# Tuning a helical minibinder against a bacterial ACT domain protein

The target is a bacterial protein containing an ACT domain. The site is a stretch of largely hydrophobic β-strands, bordered by helices and loops that carry charged side chains.

Target sequence: MIKQISLFLENKKGRLAHVCRAMGEEGINIRALSIADTTDFGVLRLIVDDPQKAETQLKARGFSVTITDVVGIKVADRPGGLAEALDFLDDADVSVEYMYAFLGKCGDQAMVILRLNDTAKGLTVLTNSGIEIMEEAEAYNF

The binder has 65 residues, arranged as two helices joined by a loop.

Starting sequence: MTQVQRLREKYRRSVRLLRYLFRTPAGSGGSPALDRRMERVFDEMDRQIDEAFDEAEELDRRARQ

Backbone model:
Amino acid sequence: MIKQISLFLENKKGRLAHVCRAMGEEGINIRALSIADTTDFGVLRLIVDDPQKAETQLKARGFSVTITDVVGIKVADRPGGLAEALDFLDDADVSVEYMYAFLGKCGDQAMVILRLNDTAKGLTVLTNSGIEIMEEAEAYNF
Amino acid sequence: MTQVQRLREKYRRSVRLLRYLFRTPAGSGGSPALDRRMERVFDEMDRQIDEAFDEAEELDRRARQ
């Protein structure tokens, strides 16, 4: 399982800008990101090169941070490459709570982060369907 | 480019890549229900980018003036 940083942004004006500046100042190297924003709070989701170090640095600056386990998959870098994987999960009634992609290329593959409602079942479905699962180190070193 | 701007652009490109990887060729069969659901997901991601980062970029710009 890949370690995602989950950073909670309370409903205070300017919180996202503050976090972005803090990450830049700490030299945190962001491989992929996603954001969810609600009326009351936001969640910034990050894949970084050293999750434990980043968690320590951000906590020291007073941010609310946790580690979330997520799945990474490799799909063909072409139209339909992701649809295949999502069809397998949908057919098995495994929901994708959210997803986001790494930028850049790894040969002819693209790398996508998934948060699943049933991780064990989802991994079994993906693996049995021939979908390649990312190794943890690949996510941090991409 | 500021760190706020870099992160916004990185997320925009991630959503564009997801849309590209999800698309199937025109006239290809598929699951219409999944297609509709994923279009809603991608549209919501774009909306969240705008909502979260419009304010952050404005505040960052003001702080630098």

Structures and outcomes here are all computed, with no laboratory measurement behind them. Each variant is compared with the baseline, the best design up to that point.

## L7→M and V41→M

What do methionines at binder positions 7 and 41 do? The pair outperforms the start in silico and becomes the baseline. On helix 1, M7 keeps leucine's contacts with target C20, I30 and L33 and also reaches M23 and L44. On helix 2, M41 meets target M99, where valine had no consistent partner. Longer hydrophobic reach may help at either position.

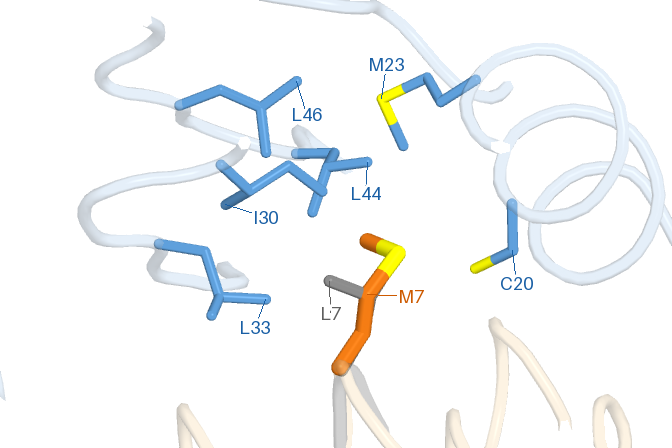
L7→M beside target C20, M23, I30, L33 and L44, with the old side chain gray, the new one orange and target residues blue. Here and below, any dashes link polar atoms that lie close in one sampled model; the discussion ignores those that don't recur across predictions.

## M41→Y and A56→T

How do tyrosine at 41 and threonine at 56 fare on helix 2? They are disfavored by the calculation. Y41 adds target Y98 and a hydrogen bond to the M99 backbone, but binder F42 loses its own contact with target M99. T56 touches target L16 and A17, as alanine did. Neither edit can be singled out.

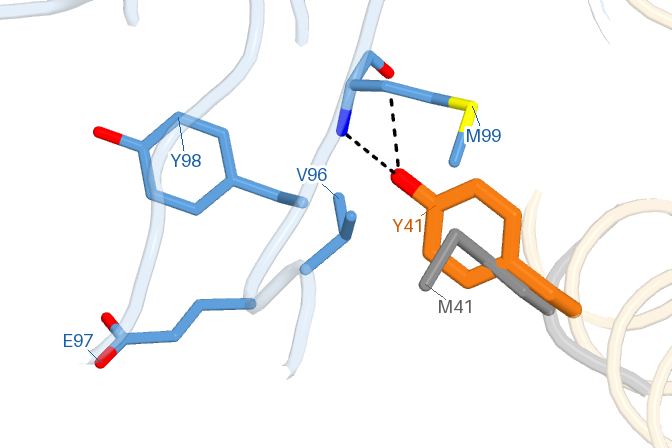
M41→Y near target V96, E97, Y98 and M99.

## F22→W and F42→M

What if two phenylalanines become tryptophan and methionine? The variant underperforms in silico. W22, at the end of helix 1, still lies against target A83 and L86, while M42 on helix 2 gives up target M99. That lost hydrophobic contact may contribute, though the tryptophan could too.

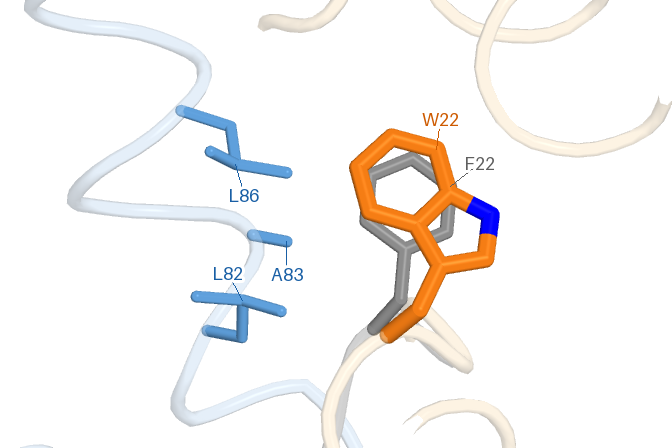
F22→W beside target L82, A83 and L86.

## L34→W

Does tryptophan suit position 34 on helix 2? It is strongly disfavored by the calculation. Leucine rests against L86, D87 and D90 on a target helix. Tryptophan keeps these neighbors, now hydrogen bonding to D87, so the contacts alone do not explain so large a drop.

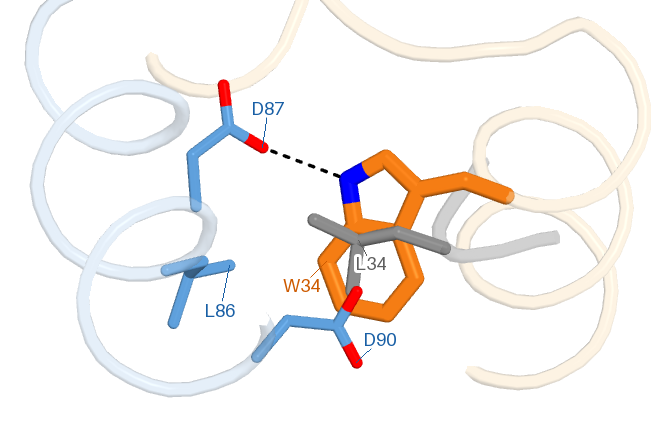
L34→W beside target L86, D87 and D90.

## R23→M and M38→I

What follows from methionine in the loop at 23 and isoleucine on helix 2 at 38? The pair underperforms badly in silico. Binder M23 keeps the backbone hydrogen bond to target G80 and adds P79, but I38 loses target L86 and M99. A short, branched side chain may be unable to span the gap that methionine does.

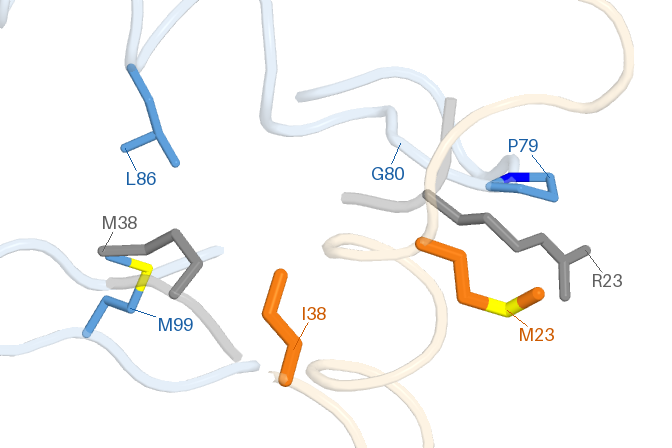
R23→M and M38→I with target P79, G80, L86 and M99.

## S14→D and A56→G

How does the binder respond to aspartate at 14 and glycine at 56? The calculation heavily disfavors this variant and cannot place it reliably on the target. In the baseline, S14 hydrogen bonds to the backbone of target A101, and A56 touches target L16 and A17. Burying a charge or loosening helix 2 with glycine could be responsible, but both are conjecture.

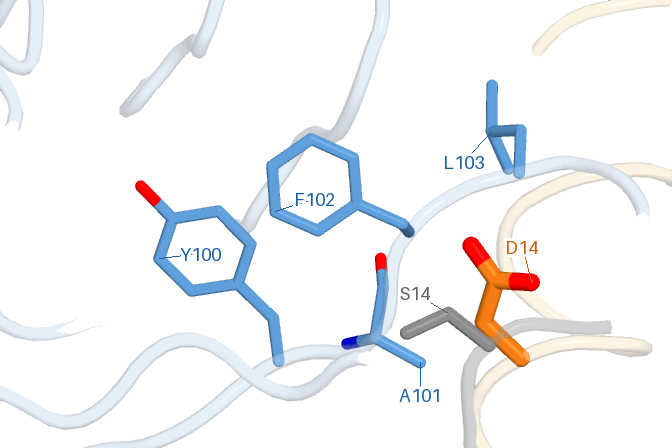
S14→D near target Y100, A101, F102 and L103.

## M38→Y

Can an aromatic ring stand in for M38? The variant is about level in silico, so methionine stays. Tyrosine keeps target L86 and M99 and adds V96, while binder L34 loses target L86. Taken with the isoleucine variant, this suggests that reach matters more here than exact shape.

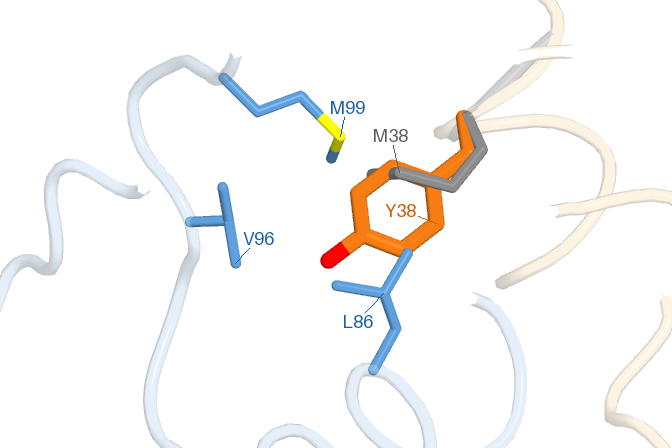
M38→Y among target L86, V96 and M99.

## Y11→A

What happens when Y11 on helix 1 shrinks to alanine? The edit is favored by the calculation and joins the baseline. Tyrosine lay along target L33, S34 and I35, hydrogen bonding to the I35 backbone, whereas alanine touches only L33. However, binder Q48 now hydrogen bonds to the backbone of target D37, and binder I49 meets target I35. Removing the ring may let helix 2 settle against this strand.

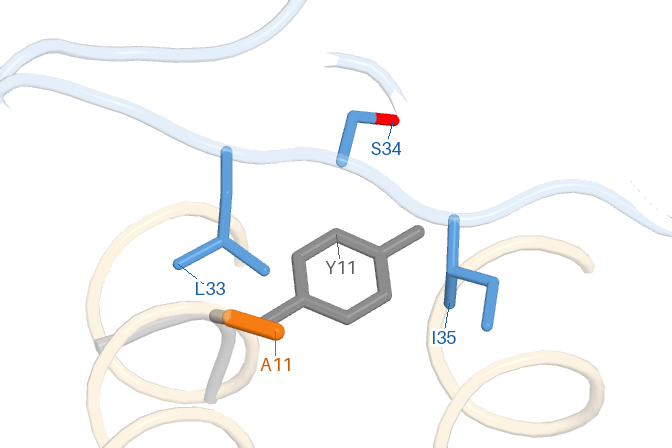
Y11→A beside target L33, S34 and I35.

## M7→R and L34→V

What about arginine at 7 with valine at 34? Together they underperform by a wide margin in silico. R7 loses target M23 and L44 and brings a charge among the nonpolar C20, I30 and L33. V34 retains target D90 but loses L86 and D87. Either change could be costly.

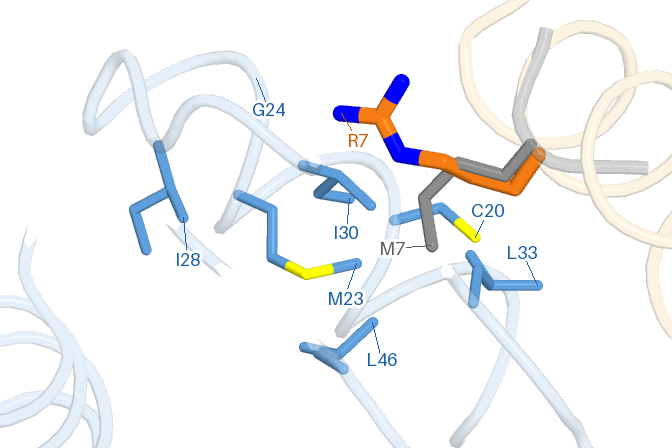
M7→R among target C20, M23, I30 and L33.

## L18→I and L21→F

Can two helix 1 leucines give way to isoleucine and phenylalanine? The calculation disfavors the exchange. I18 keeps target M99, Y100, A101 and V112 and adds L82. F21 keeps its backbone hydrogen bonds but loses target V75. These modest shifts offer no clear explanation.

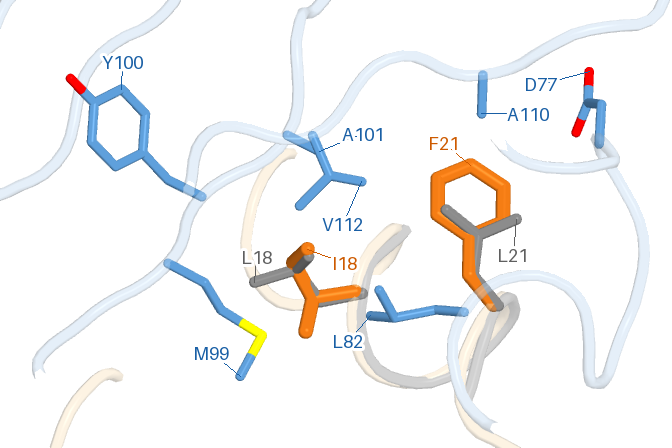
L18→I and L21→F with target D77, L82, M99, Y100, A101, A110 and V112.

## S14→A and L59→F

Where do alanine at 14 and phenylalanine at 59 leave the design? It ranks about the same in silico, and neither edit is kept. A14 lacks the hydroxyl that bonded to the backbone of target A101. Late in helix 2, F59 lies against target K13, G14 and H18, where leucine only grazed the first two. A loss and a gain may cancel, or both may be minor.

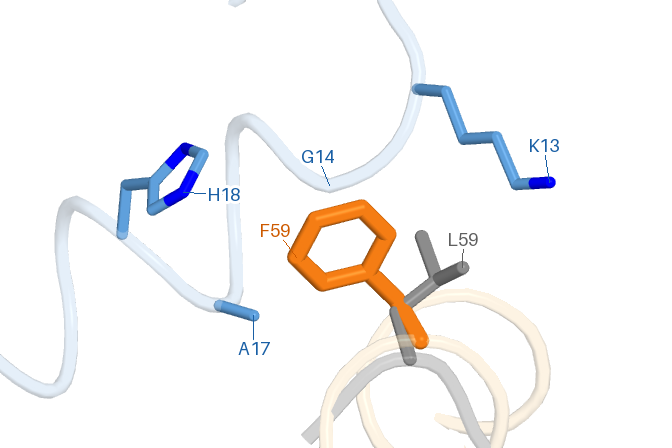
L59→F near target K13, G14, A17 and H18.

## F53→I

Does isoleucine serve in place of F53 on helix 2? It underperforms in silico. The ring's contacts with target L16 and I35 disappear, and isoleucine merely brushes target K12, K13 and G14. Contacts shift on helix 1 too, suggesting that phenylalanine helps seat this whole end of the binder.

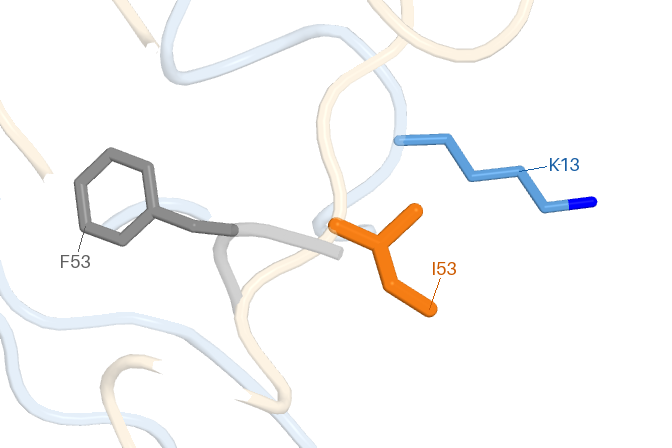
F53→I near target K13, with the old binder laid onto the new pose.

## K10→I and L21→V

What do branched side chains at 10 and 21 do to helix 1? The calculation sees little difference, and the baseline stands. I10 adds target I30 to lysine's partners, L33 and L103. V21 loses target V75 and A110 but preserves the backbone hydrogen bonds to G80, G81 and L82, which may be why it is tolerated.

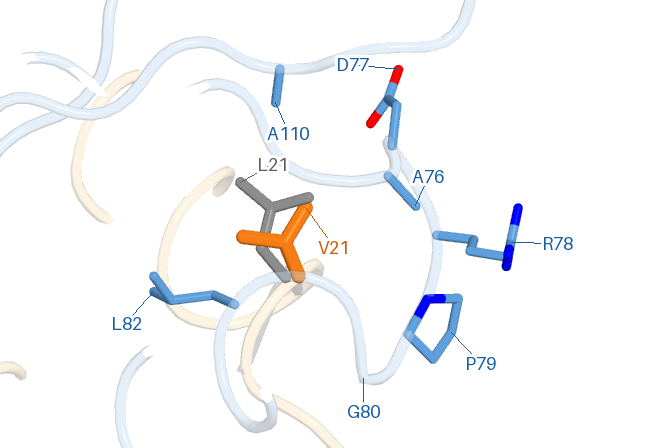
L21→V beside target D77, G80, L82 and A110.

## Q3→H and E55→R

How does histidine at 3 combine with a charge reversal at 55? The result is roughly a tie in silico, so neither is carried forward. H3 adds target R21 to C20 and G24. R55 hydrogen bonds to target N11 and forms a salt bridge with D37, where glutamate only skimmed the surface. Competition from water may limit the value of these polar contacts.

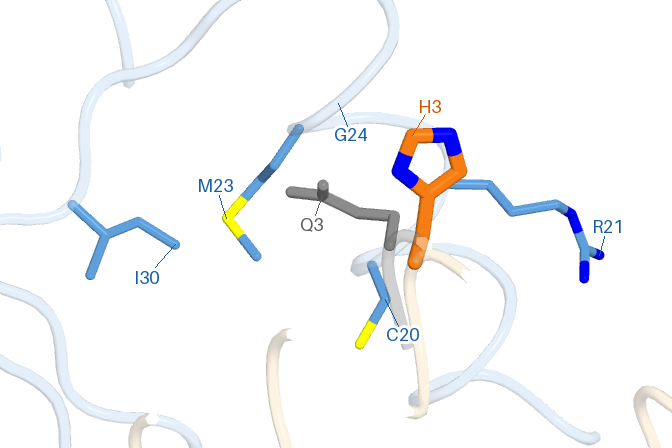
Q3→H near target C20, R21 and G24.

## A11→F and T24→V

What comes of phenylalanine at 11 and valine at loop position 24? The pair is disfavored by the calculation. F11 extends from target L33 to S34, I35 and L44, but binder I49 and A52 both lose target I35. V24, like threonine, hardly reaches the target. A ring at 11 plausibly holds helix 2 away, as tyrosine seemed to.

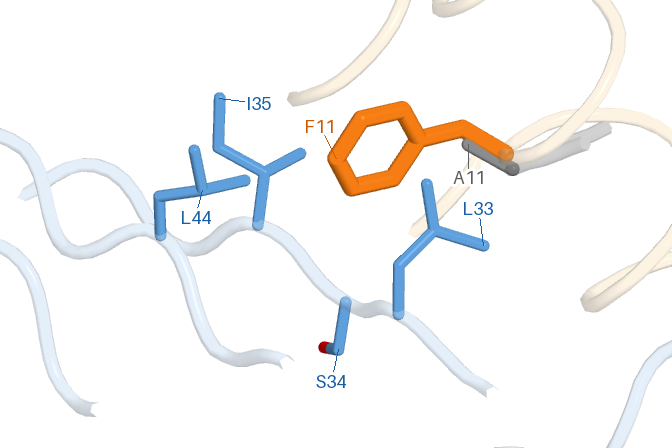
A11→F beside target L33, S34, I35 and L44.

## Y20→W and L34→Y

How do larger side chains fare at 20 and 34? This variant underperforms the baseline in silico. On helix 1, W20 adds target D77 to R78 and P79. Y34 keeps only target D90, while binder M38 and M41 lose target L86 and M99, respectively. Disturbed packing along helix 2 is a possible cause.

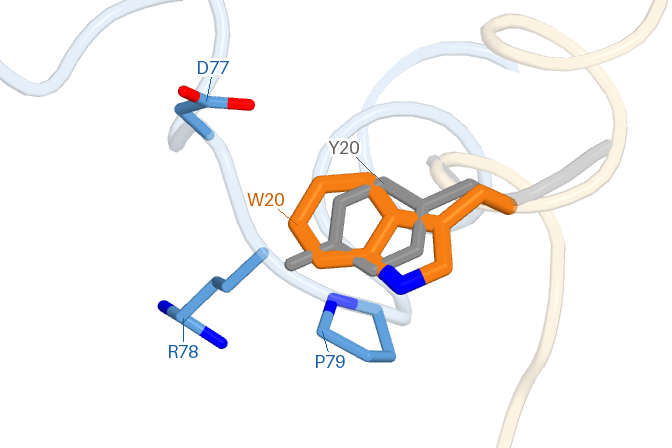
Y20→W beside target D77, R78 and P79.

## M7→L and R13→D

What if leucine returns to 7 while R13 becomes aspartate? The calculation rates the variant about even, leaving the baseline unchanged. L7 trades target M23 and L44 for L33, and D13 touches target L103 as arginine did. Methionine at 7 therefore seems dispensable in this setting.

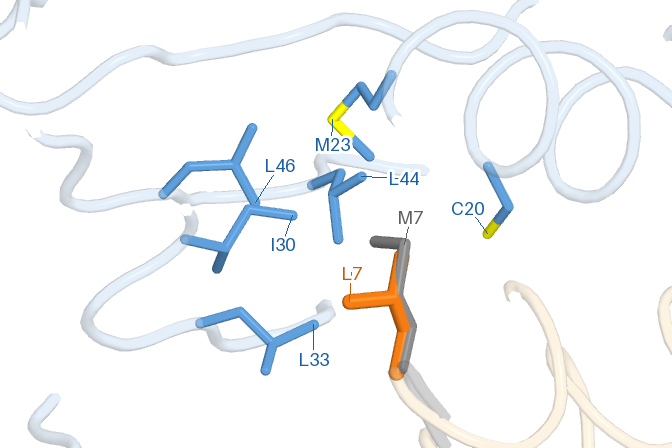
M7→L among target C20, M23, I30, L33 and L44.

## L17→F and Y20→H

Do phenylalanine at 17 and histidine at 20 shift the ranking? Hardly at all in silico, and neither is retained. F17 adds target D77 and A110 to A101. H20 keeps target P79 but loses R78, and binder L21 loses target V75. The changes along helix 1 may offset one another.

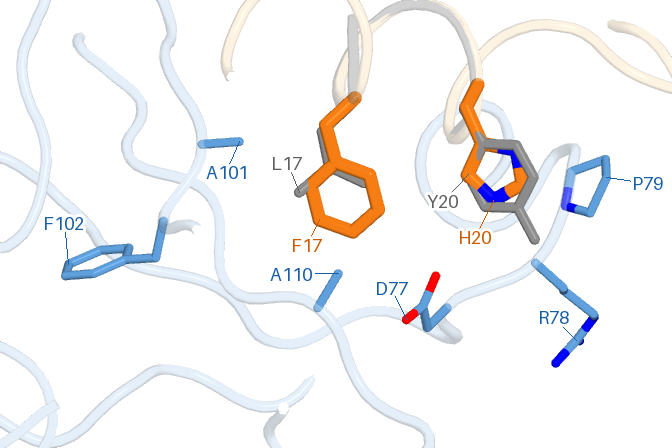
L17→F and Y20→H with target D77, R78, P79, A101 and A110.

## A11→D and T24→R

What do aspartate at 11 and arginine at 24 bring? The pair outperforms the baseline in silico and is carried forward. D11 exchanges target L33 for S34 and hydrogen bonds to the I35 backbone, as tyrosine did but with less bulk. R24 rests on target A83 and forms a salt bridge with D87, which threonine did not reach. Either edit, or both, could account for the gain.

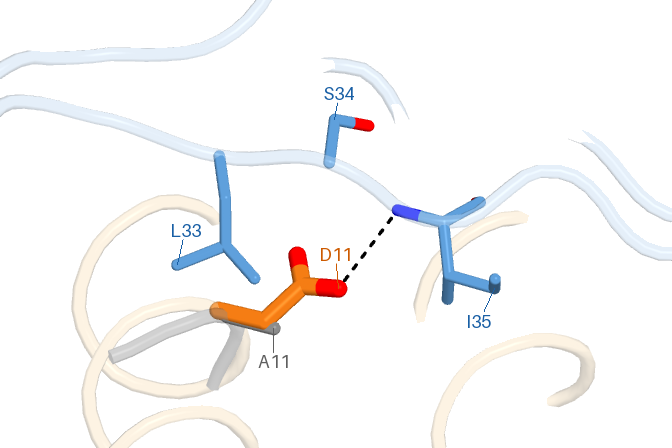
A11→D beside target L33, S34 and I35.

## The best design: L7→M, Y11→D, T24→R and V41→M

Final sequence: MTQVQRMREKDRRSVRLLRYLFRRPAGSGGSPALDRRMERMFDEMDRQIDEAFDEAEELDRRARQ

This design far outperforms the start in silico, and its interface is predicted with confidence.

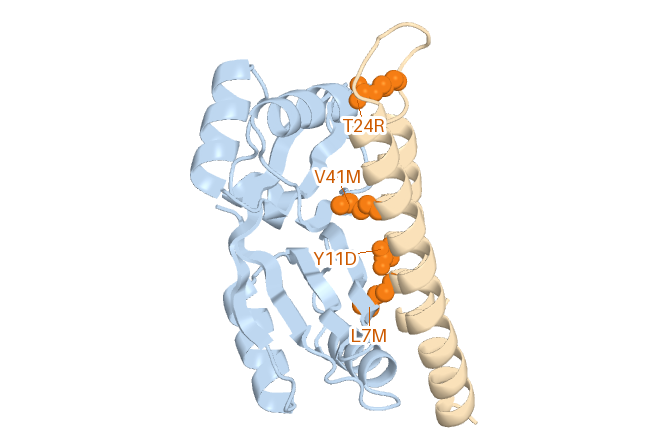
The final complex, with the target pale blue, the binder pale orange and the side chains that differ from the start as orange spheres.

## What this target wants from a binder

The predictions favor a hydrophobic face with closely fitted side chains. On binder helix 1, that means methionine or leucine at 7 against target C20 and I30, L18 on the strands, and F22 against target A83 and L86. On helix 2, they favor leucine at 34, a long side chain such as methionine or tyrosine at 38, M41 and F42 over target M99, and phenylalanine at 53 against target L16 and I35.

The modelled polar contacts rely heavily on the target's backbone: binder 21 and 23 engage the stretch from target G80 to L82, and binder S14 bonds to target A101. The calculation prefers a compact residue at binder 11, with the best result from aspartate there together with an arginine at 24 that reaches target D87.

The predictions argue against aromatic rings at binder 11, tryptophan at 34 and isoleucine at 53. Arginine at 7, aspartate at 14, valine at 34, isoleucine at 38 and glycine at 56 also look risky, though each appears only alongside another edit. Extra contacts at one position are a poor guide to the computed outcome, especially when neighboring residues lose theirs.